# Tuning an antibody against a DUF5655 protein, swap by swap

The target is a DUF5655 domain-containing protein from Actinomycetota: MSVEDYLATAPEHERPVAAALIAHAAGLEEAVVEPVSVGLILKRRSTFVMARTMTRWVSLGISLPRVVADPAPDRKVQQYSSTYHHVWNVRTVDDLLPLLGLVDEAYEADA

The starting binder is an antibody Fv: VH: EVQLVESGGGLVQPGGSLRLSCAASGFTLYFQSMVWVRQAPGKGLEWVAFIKLGTSYTYYADTMKGRFTISRDNSKNTLYLQMNSLRAEDTAVYYCTRVLAGTFSPRVWGQGTLVTVSS VL: DIQMTQSPSSLSASVGDRVTITCSASSSISYVYWYQQKPGKSPKPWIYRTSNLQSGVPSRFSGSGSGTDFTLTISSLQPEDFATYYCQHGYNFPLTFGQGTKVEIK

Backbone model:
Amino acid sequence: MSVEDYLATAPEHERPVAAALIAHAAGLEEAVVEPVSVGLILKRRSTFVMARTMTRWVSLGISLPRVVADPAPDRKVQQYSSTYHHVWNVRTVDDLLPLLGLVDEAYEADA
Amino acid sequence: EVQLVESGGGLVQPGGSLRLSCAASGFTLYFQSMVWVRQAPGKGLEWVAFIKLGTSYTYYADTMKGRFTISRDNSKNTLYLQMNSLRAEDTAVYYCTRVLAGTFSPRVWGQGTLVTVSS
Amino acid sequence: DIQMTQSPSSLSASVGDRVTITCSASSSISYVYWYQQKPGKSPKPWIYRTSNLQSGVPSRFSGSGSGTDFTLTISSLQPEDFATYYCQHGYNFPLTFGQGTKVEIK
Repeated sequence: MSVEDYLATAPEHERPVAAALIAHAAGLEEAVVEPVSVGLILKRRSTFVMARTMTRWVSLGISLPRVVADPAPDRKVQQYSSTYHHVWNVRTVDDLLPLLGLVDEAYEADA
Repeated sequence: EVQLVESGGGLVQPGGSLRLSCAASGFTLYFQSMVWVRQAPGKGLEWVAFIKLGTSYTYYADTMKGRFTISRDNSKNTLYLQMNSLRAEDTAVYYCTRVLAGTFSPRVWGQGTLVTVSS
Repeated sequence: DIQMTQSPSSLSASVGDRVTITCSASSSISYVYWYQQKPGKSPKPWIYRTSNLQSGVPSRFSGSGSGTDFTLTISSLQPEDFATYYCQHGYNFPLTFGQGTKVEIK
């Protein structure tokens, strides 16, 4: 499935958020956006972002080398070795915009 | 392929104005944070202005505040730098850059456009 | 404001020499970024997050450091490495660059 096909078939509540995430990721050299059964992932050496399609929001998971408190994650931060998995519930593009800096940080850390 | 192309540089008198353009291709400007950086002849790199992805939030180096305005036109996928009240010390090559929003590191650079402020 | 001070401002070295450039921040920062610039060209990203080589950068380059003190090292200088190198922080505004280190052939 291509990214274009994914967007064409995405639920209406997700489509603007997914499109914005894809548009931002296009500026990340060597990053690959990959449709998966539950949503989208961003990969470089490993998966650094997972956007899961939920009933009324997008569950945006970001793997960071530190614990982030602001914006406050919507789930308990889980540690995996030297990385911390954070989740935010994203309902609109406006919810996504303040998280895109964290996407960039995760991208650079996934060296 | 991601590209940034600056234009609009030239010779201008002190006190004058000039608008620089930066055409982006290969990515959507709205979803990227952008920076102008300048380099005076024979000198180092100096940050000028910042515009945050997805917003109209801007921030300026102290010496440019009130004189320069960074903006974008999303329908043309083009970034601008409006420069007013120009001084001789504003003479430089001006680069537009795409920065990573969380780390503010310039990752994509244009070729630059020369601005010369001289009587 | 965080000032970035590079040392030396210039150096002259022979092909095959080991070259070290230092960058000191006036207060602690998380990471430094390095750029290579050749005359008449725009700067090129070279090293990101202190120690990671940008795609296409030869393995003879390395970066290290933490806190306020950072280095760029070329293990065996090659003719194509003669350029000016800049360090940069993006820890907070204003974003500042070091003044540059010009590497010249002896």

Binder residues carry HC (heavy chain) or LC (light chain), and unlabelled residues are the target's. Numbering runs sequentially along each chain, not by an antibody scheme.

The site is mostly helical. It includes a largely nonpolar patch (A20, A23, H24, V93, L97, L100), an acidic stretch (D104, E105, E108), and loop residues such as A26, G27 and R44. All structures and outcomes here are computed predictions, unverified by experiment. Each step modifies the best design so far.

## Step 1: HC L53I + LC Y48W

HC L53 rests against target L100, and LC Y48, a framework residue, hydrogen-bonds to R44. Following these swaps, the binder is predicted to bind far less tightly. No reliable pose emerges, so contacts cannot explain the drop, and the starting design stays.

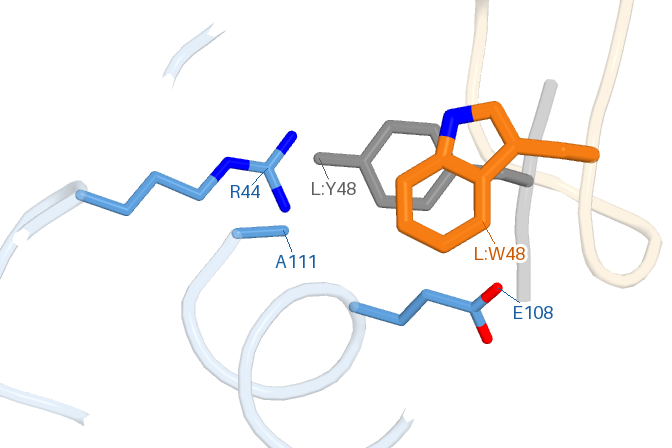
LC Y48W, with the old side chain gray, the new one orange, and target R44, E108 and A111 blue. Only one of the repeated predictions is pictured each time, with dashes for its possible hydrogen bonds; a bond that most other predictions lack is treated as absent in the text.

## Step 2: HC G54W + LC Y48W + LC S55R

HC G54 grazes L97, LC Y48 bonds to R44, and LC S55 brushes E30. With all three enlarged, the modelled binder binds much more weakly. Its placement is uncertain, though the added bulk may crowd the interface.

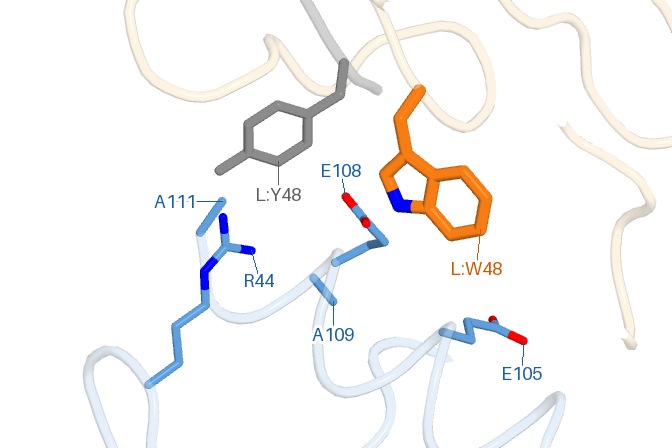
LC Y48W with target R44, E105, E108 and A109.

## Step 3: HC L53E + HC L100I + LC R49L

HC L53 meets target L100, HC L100 lies against D104 and E108, and LC R49 against E108 and A109. This variant is expected to show far weaker binding than the start. It has no dependable pose. Adding a negative charge and removing a positive one plausibly suits this acidic site poorly.

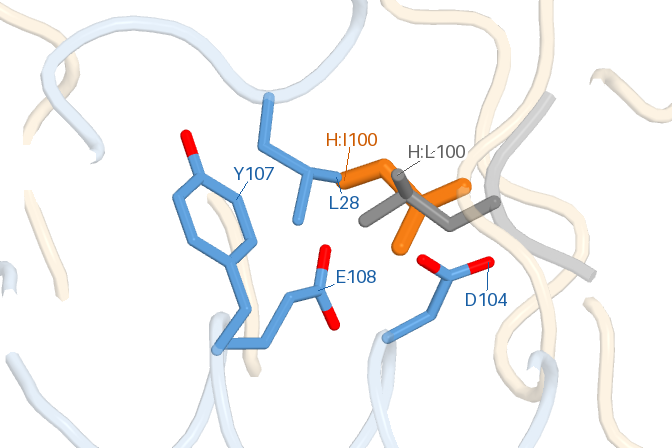
HC L100I, laid onto the earlier design's pose, with target D104, Y107 and E108.

## Step 4: LC Y33I

LC Y33 leans on E108 and hydrogen-bonds to it. The swap compromises predicted affinity. Isoleucine makes no lasting contact, and HC S105 also loses its bond to E108. Tyrosine's reach and hydroxyl probably help hold the glutamate where other partners can meet it.

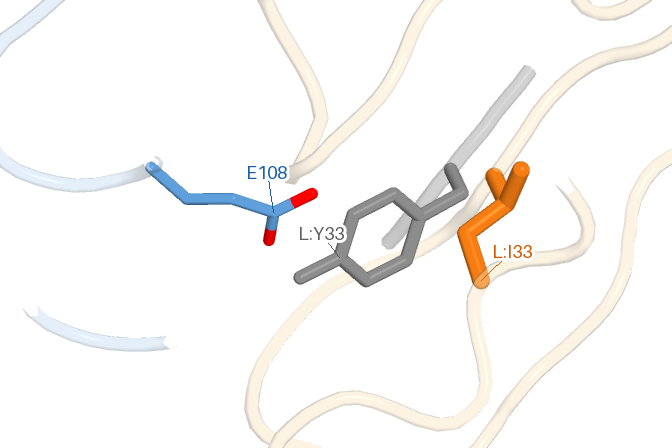
LC Y33I with target E108.

## Step 5: HC R107Q + LC Y48W

HC R107 forms a salt bridge with E108 but sits near the like-charged R44, the partner of LC Y48. The computed verdict is a probable large impairment. No trustworthy pose results. Glutamine cannot form the salt bridge, but LC Y48W is also suspect, since every variant carrying it has fared this way.

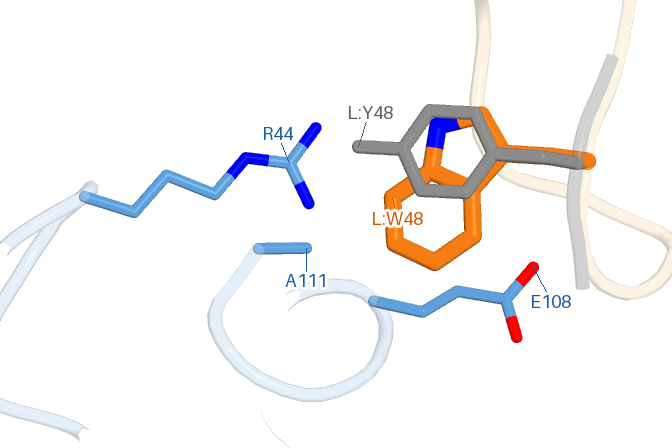
LC Y48W with target R44, E108 and A111.

## Step 6: HC F31Y + HC P106A

HC F31, in CDR-H1, nestles among A20, A23, H24 and L97, with its backbone bonded to H24. HC P106, in CDR-H3, has no regular target partner. Following these swaps, the binder is predicted to bind more tightly, and both carry forward.

Tyrosine keeps the old ring's contacts, alanine stays off the target, and HC R107 gains a hydrogen bond to Y107. Removing proline may let the neighbouring arginine settle better, although either swap could be responsible.

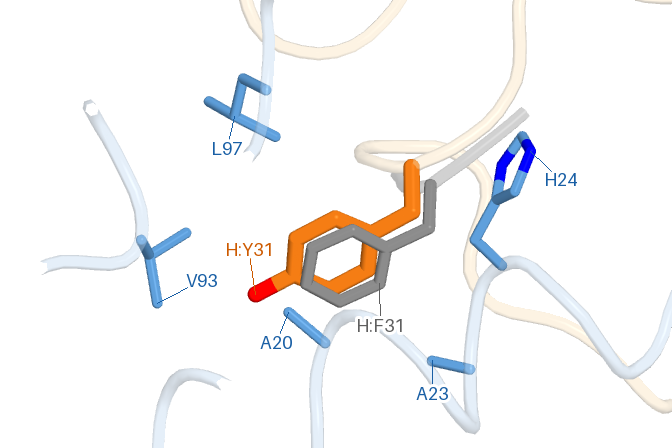
HC F31Y with target A20, A23, H24 and L97.

## Step 7: HC Y31L + HC R107L + LC Y48I

HC Y31 covers the nonpolar patch, HC R107 engages Y107 and E108, and LC Y48 contacts R44 and E108. After these swaps, the modelled binder binds far more weakly.

HC L31 keeps only A20 and the backbone bond to H24, HC L107 disengages, and LC I48 just skims R44. These aliphatic replacements seem to lack the reach and polar groups of the originals.

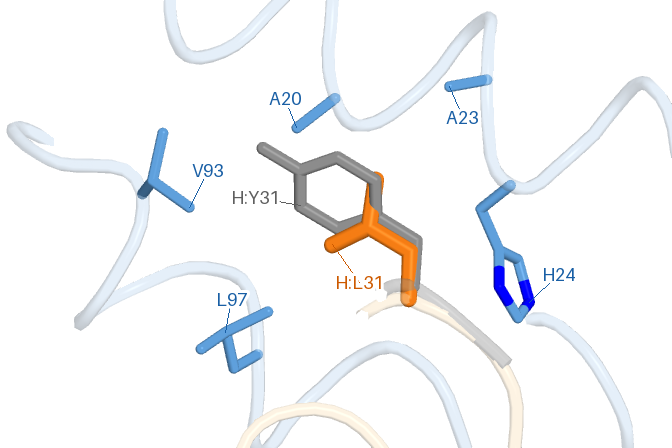
HC Y31L with target A20, A23, H24 and L97.

## Step 8: LC R49L

LC R49, in CDR-L2, lies along E108 and A109. The variant is expected to show much weaker binding than the best design so far. Leucine retains E108 but misses A109, and LC Y33 stops pressing against E108. Arginine's positive charge beside the acidic stretch is likely what leucine cannot replace.

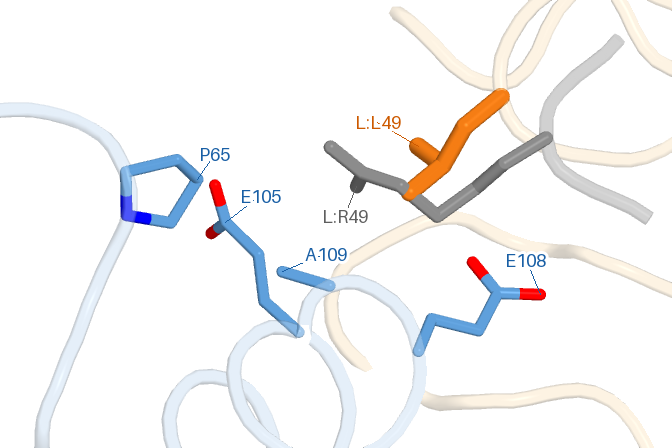
LC R49L with target E105, E108 and A109.

## Step 9: HC T28W + HC R98T

HC T28 grazes A23, while HC R98 hydrogen-bonds to the G27 backbone. The pair severely compromises predicted affinity. Neither new residue holds the target, and CDR-H3 loses contact with Y107. Light-chain gains at E30 and A111 apparently cannot compensate.

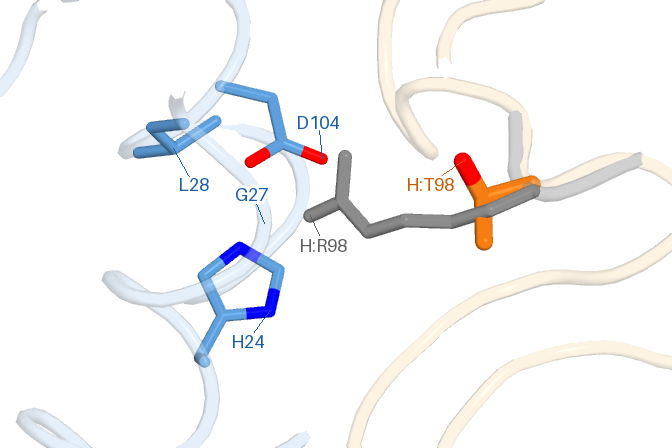
HC R98T with target H24, G27, L28 and D104.

## Step 10: HC L53Y + LC Y33R

HC L53 touches target L100, and LC Y33 bonds to E108. The prediction is a probable large impairment.

HC Y53 contacts L97 and L100 and bonds to the backbone of L97 and G101, yet LC R33 hardly reaches E108. As in step 4, losing LC Y33 may be the cost, even with a positive replacement.

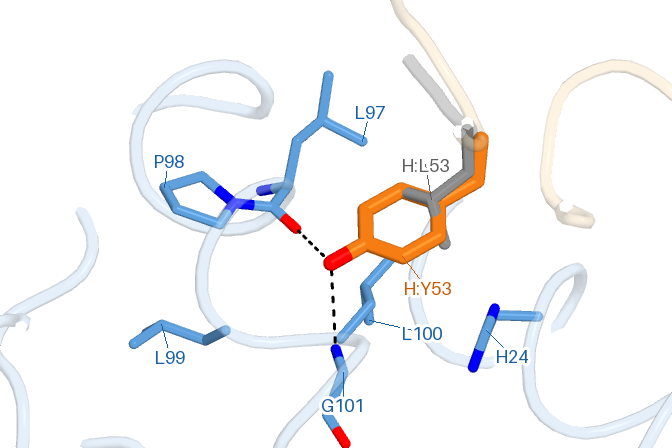
HC L53Y with target L97, L100 and G101.

## Step 11: LC Q54M + LC Y91G + LC N92D

LC Q54 brushes E29, while LC Y91 and LC N92, in CDR-L3, make no sustained contact. Following these swaps, the binder is predicted to bind more tightly, and all three are kept.

None of the new residues engages the target, so direct contacts do not explain the gain. LC R49 loses A109, but HC R107 no longer sits close to R44, which may ease repulsion.

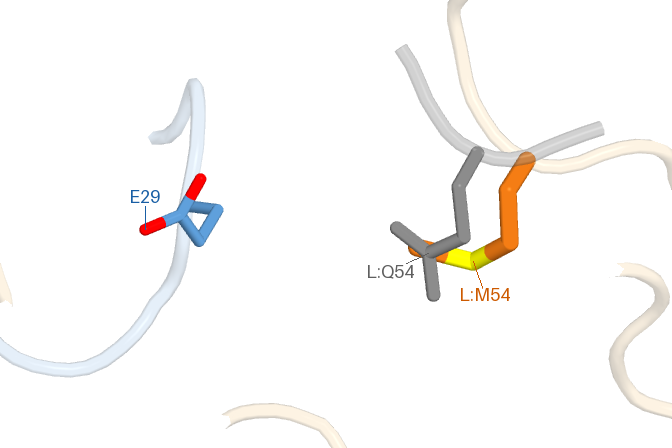
LC Q54M with target E29.

## Step 12: HC G26F + HC Y31F + HC G54H

HC G26 and HC G54 skim A26 and L97 respectively, and HC Y31 occupies the nonpolar patch. With these swaps, the modelled binder binds more weakly. HC F26 finds no partner, HC H54 reaches V93 and L97, and HC F31 loses L97. Phenylalanine reached L97 in the starting design, so the histidine may be competing for it.

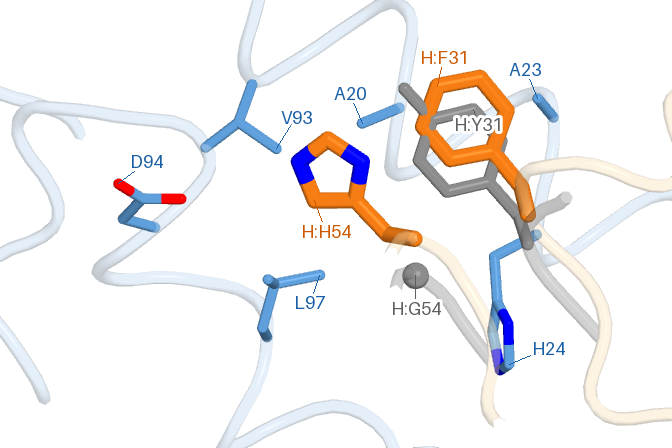
HC Y31F + HC G54H with target A20, A23, H24, V93 and L97.

## Step 13: HC G54I + HC G102M

HC G54 grazes L97, and HC G102 lightly meets G101 and D104. This variant is expected to show far weaker binding. HC I54 settles on V93 and L97 and HC M102 on G101, but HC Y31 loses L97 and HC T103 loses E108. Again, side chains added at glycines appear to displace existing contacts.

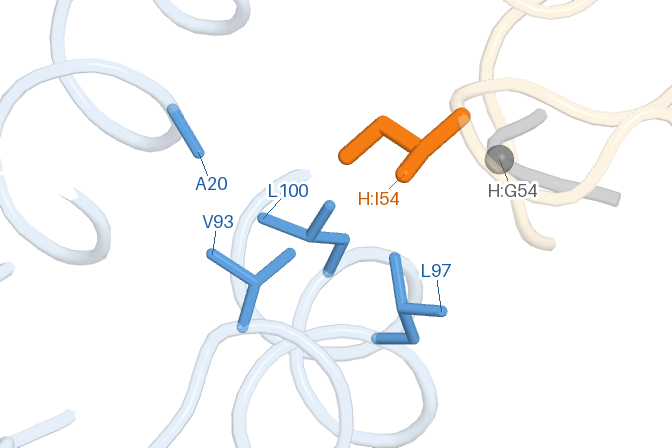
HC G54I with target V93, L97 and L100.

## Step 14: HC Y31W + HC L53F + HC R98D

HC Y31 and HC L53 sit on the nonpolar patch, and HC R98 bonds to the G27 backbone. Together, the swaps sharply compromise predicted affinity. The pose is too uncertain to read. Larger rings may not fit, and aspartate cannot replace arginine as a hydrogen-bond donor.

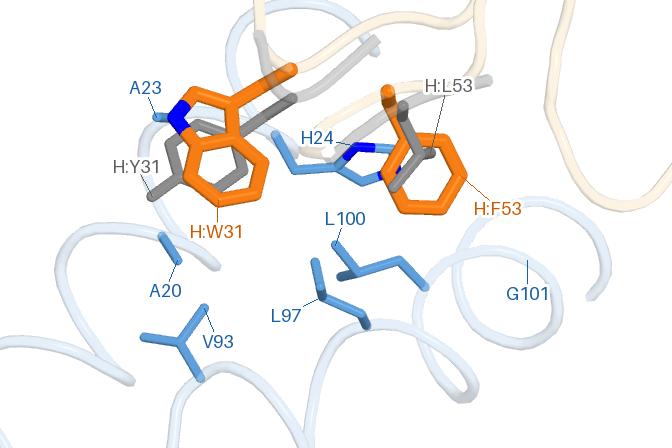
HC Y31W + HC L53F with target A20, H24, L97 and L100.

## Step 15: HC Q32V

HC Q32, in CDR-H1, hydrogen-bonds to the backbone of A23 and H24. The computed verdict is a probable improvement, and the swap carries forward.

Valine itself makes no stable contact, but HC R98 shifts from G27 to bond with the backbone of H24 and A26. The smaller side chain plausibly clears room for the arginine to take over.

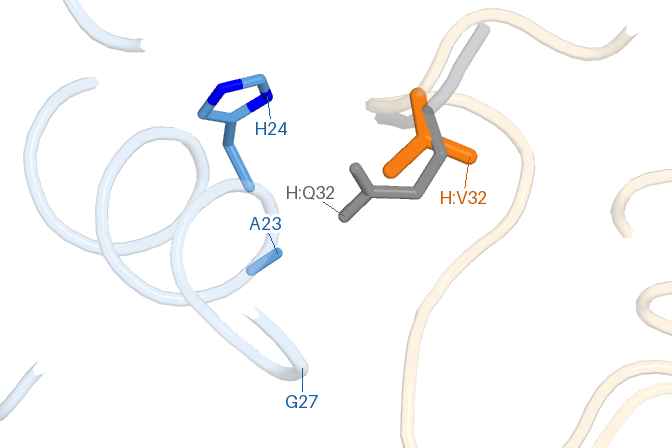
HC Q32V with target A23, H24 and G27.

## Step 16: HC L100G

HC L100, in CDR-H3, lies across D104, Y107 and E108. Following this swap, the binder is predicted to bind less tightly. Glycine only brushes D104, and HC R107 no longer rests against E108. Leucine probably fills space along the helix and supports the arginine.

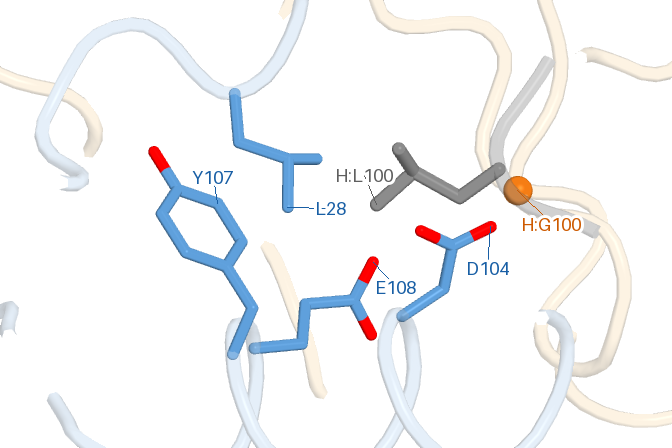
HC L100G with target D104, Y107 and E108.

## Step 17: HC Y30H + HC R107N

HC Y30 skims L97, and HC R107 forms its salt bridge with E108. After these swaps, the modelled binder binds far more weakly. HC H30 has no firm contact, HC N107 bonds to the G27 backbone, and HC R98 loses its bonds to H24 and A26. Those losses and the missing salt bridge are the likely causes.

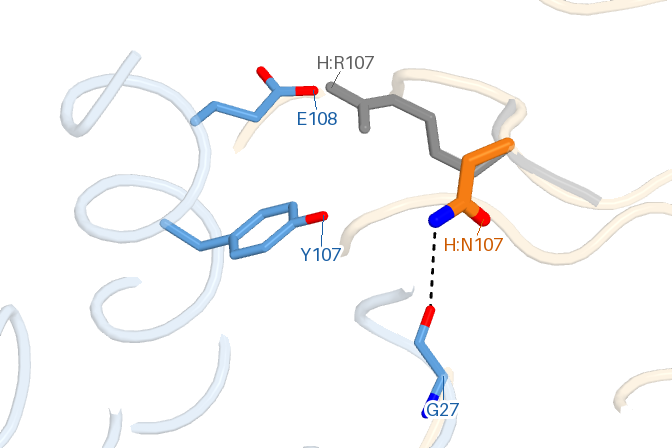
HC R107N with target G27, Y107 and E108.

## The resulting design

The overall best comes from step 15: VH: EVQLVESGGGLVQPGGSLRLSCAASGFTLYYVSMVWVRQAPGKGLEWVAFIKLGTSYTYYADTMKGRFTISRDNSKNTLYLQMNSLRAEDTAVYYCTRVLAGTFSARVWGQGTLVTVSS VL: DIQMTQSPSSLSASVGDRVTITCSASSSISYVYWYQQKPGKSPKPWIYRTSNLMSGVPSRFSGSGSGTDFTLTISSLQPEDFATYYCQHGGDFPLTFGQGTKVEIK

It carries HC F31Y + HC Q32V + HC P106A + LC Q54M + LC Y91G + LC N92D. Its interface is confidently modelled, and its predicted binding is far better than the start's.

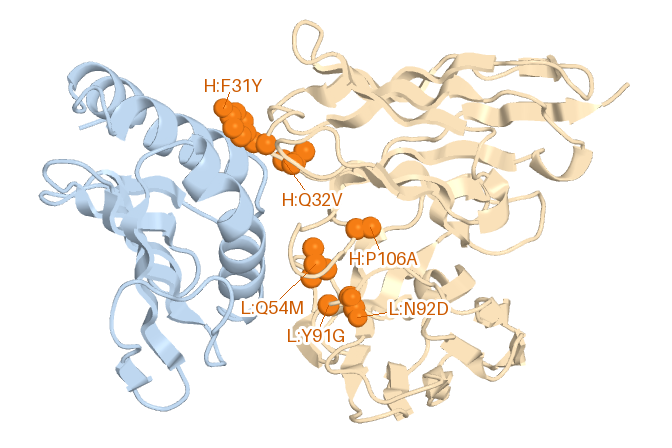
The whole final complex, with the target pale blue, the binder pale orange, and side chains that differ from the start as orange spheres.

## What this target wants

The predictions favor surrounding E108 with complementary side chains: tyrosine at LC 33, arginine at LC 49 and leucine at HC 100, each supported by a single swap. HC R107 adds a salt bridge and HC S105 a hydrogen bond, while LC Y48 links this cluster to R44.

On the nonpolar patch, they favor a tyrosine-sized ring at HC 31 and leucine at HC 53. The backbone around H24 and A26 suits arginine at HC 98, with a compact valine at HC 32.

They disfavor removing these arginines, replacing the tyrosines at LC 33 and LC 48, or adding bulk at HC G54 and HC G102, though much of that evidence comes from combined swaps. New contacts seem to be worth little here when they come at the expense of established ones.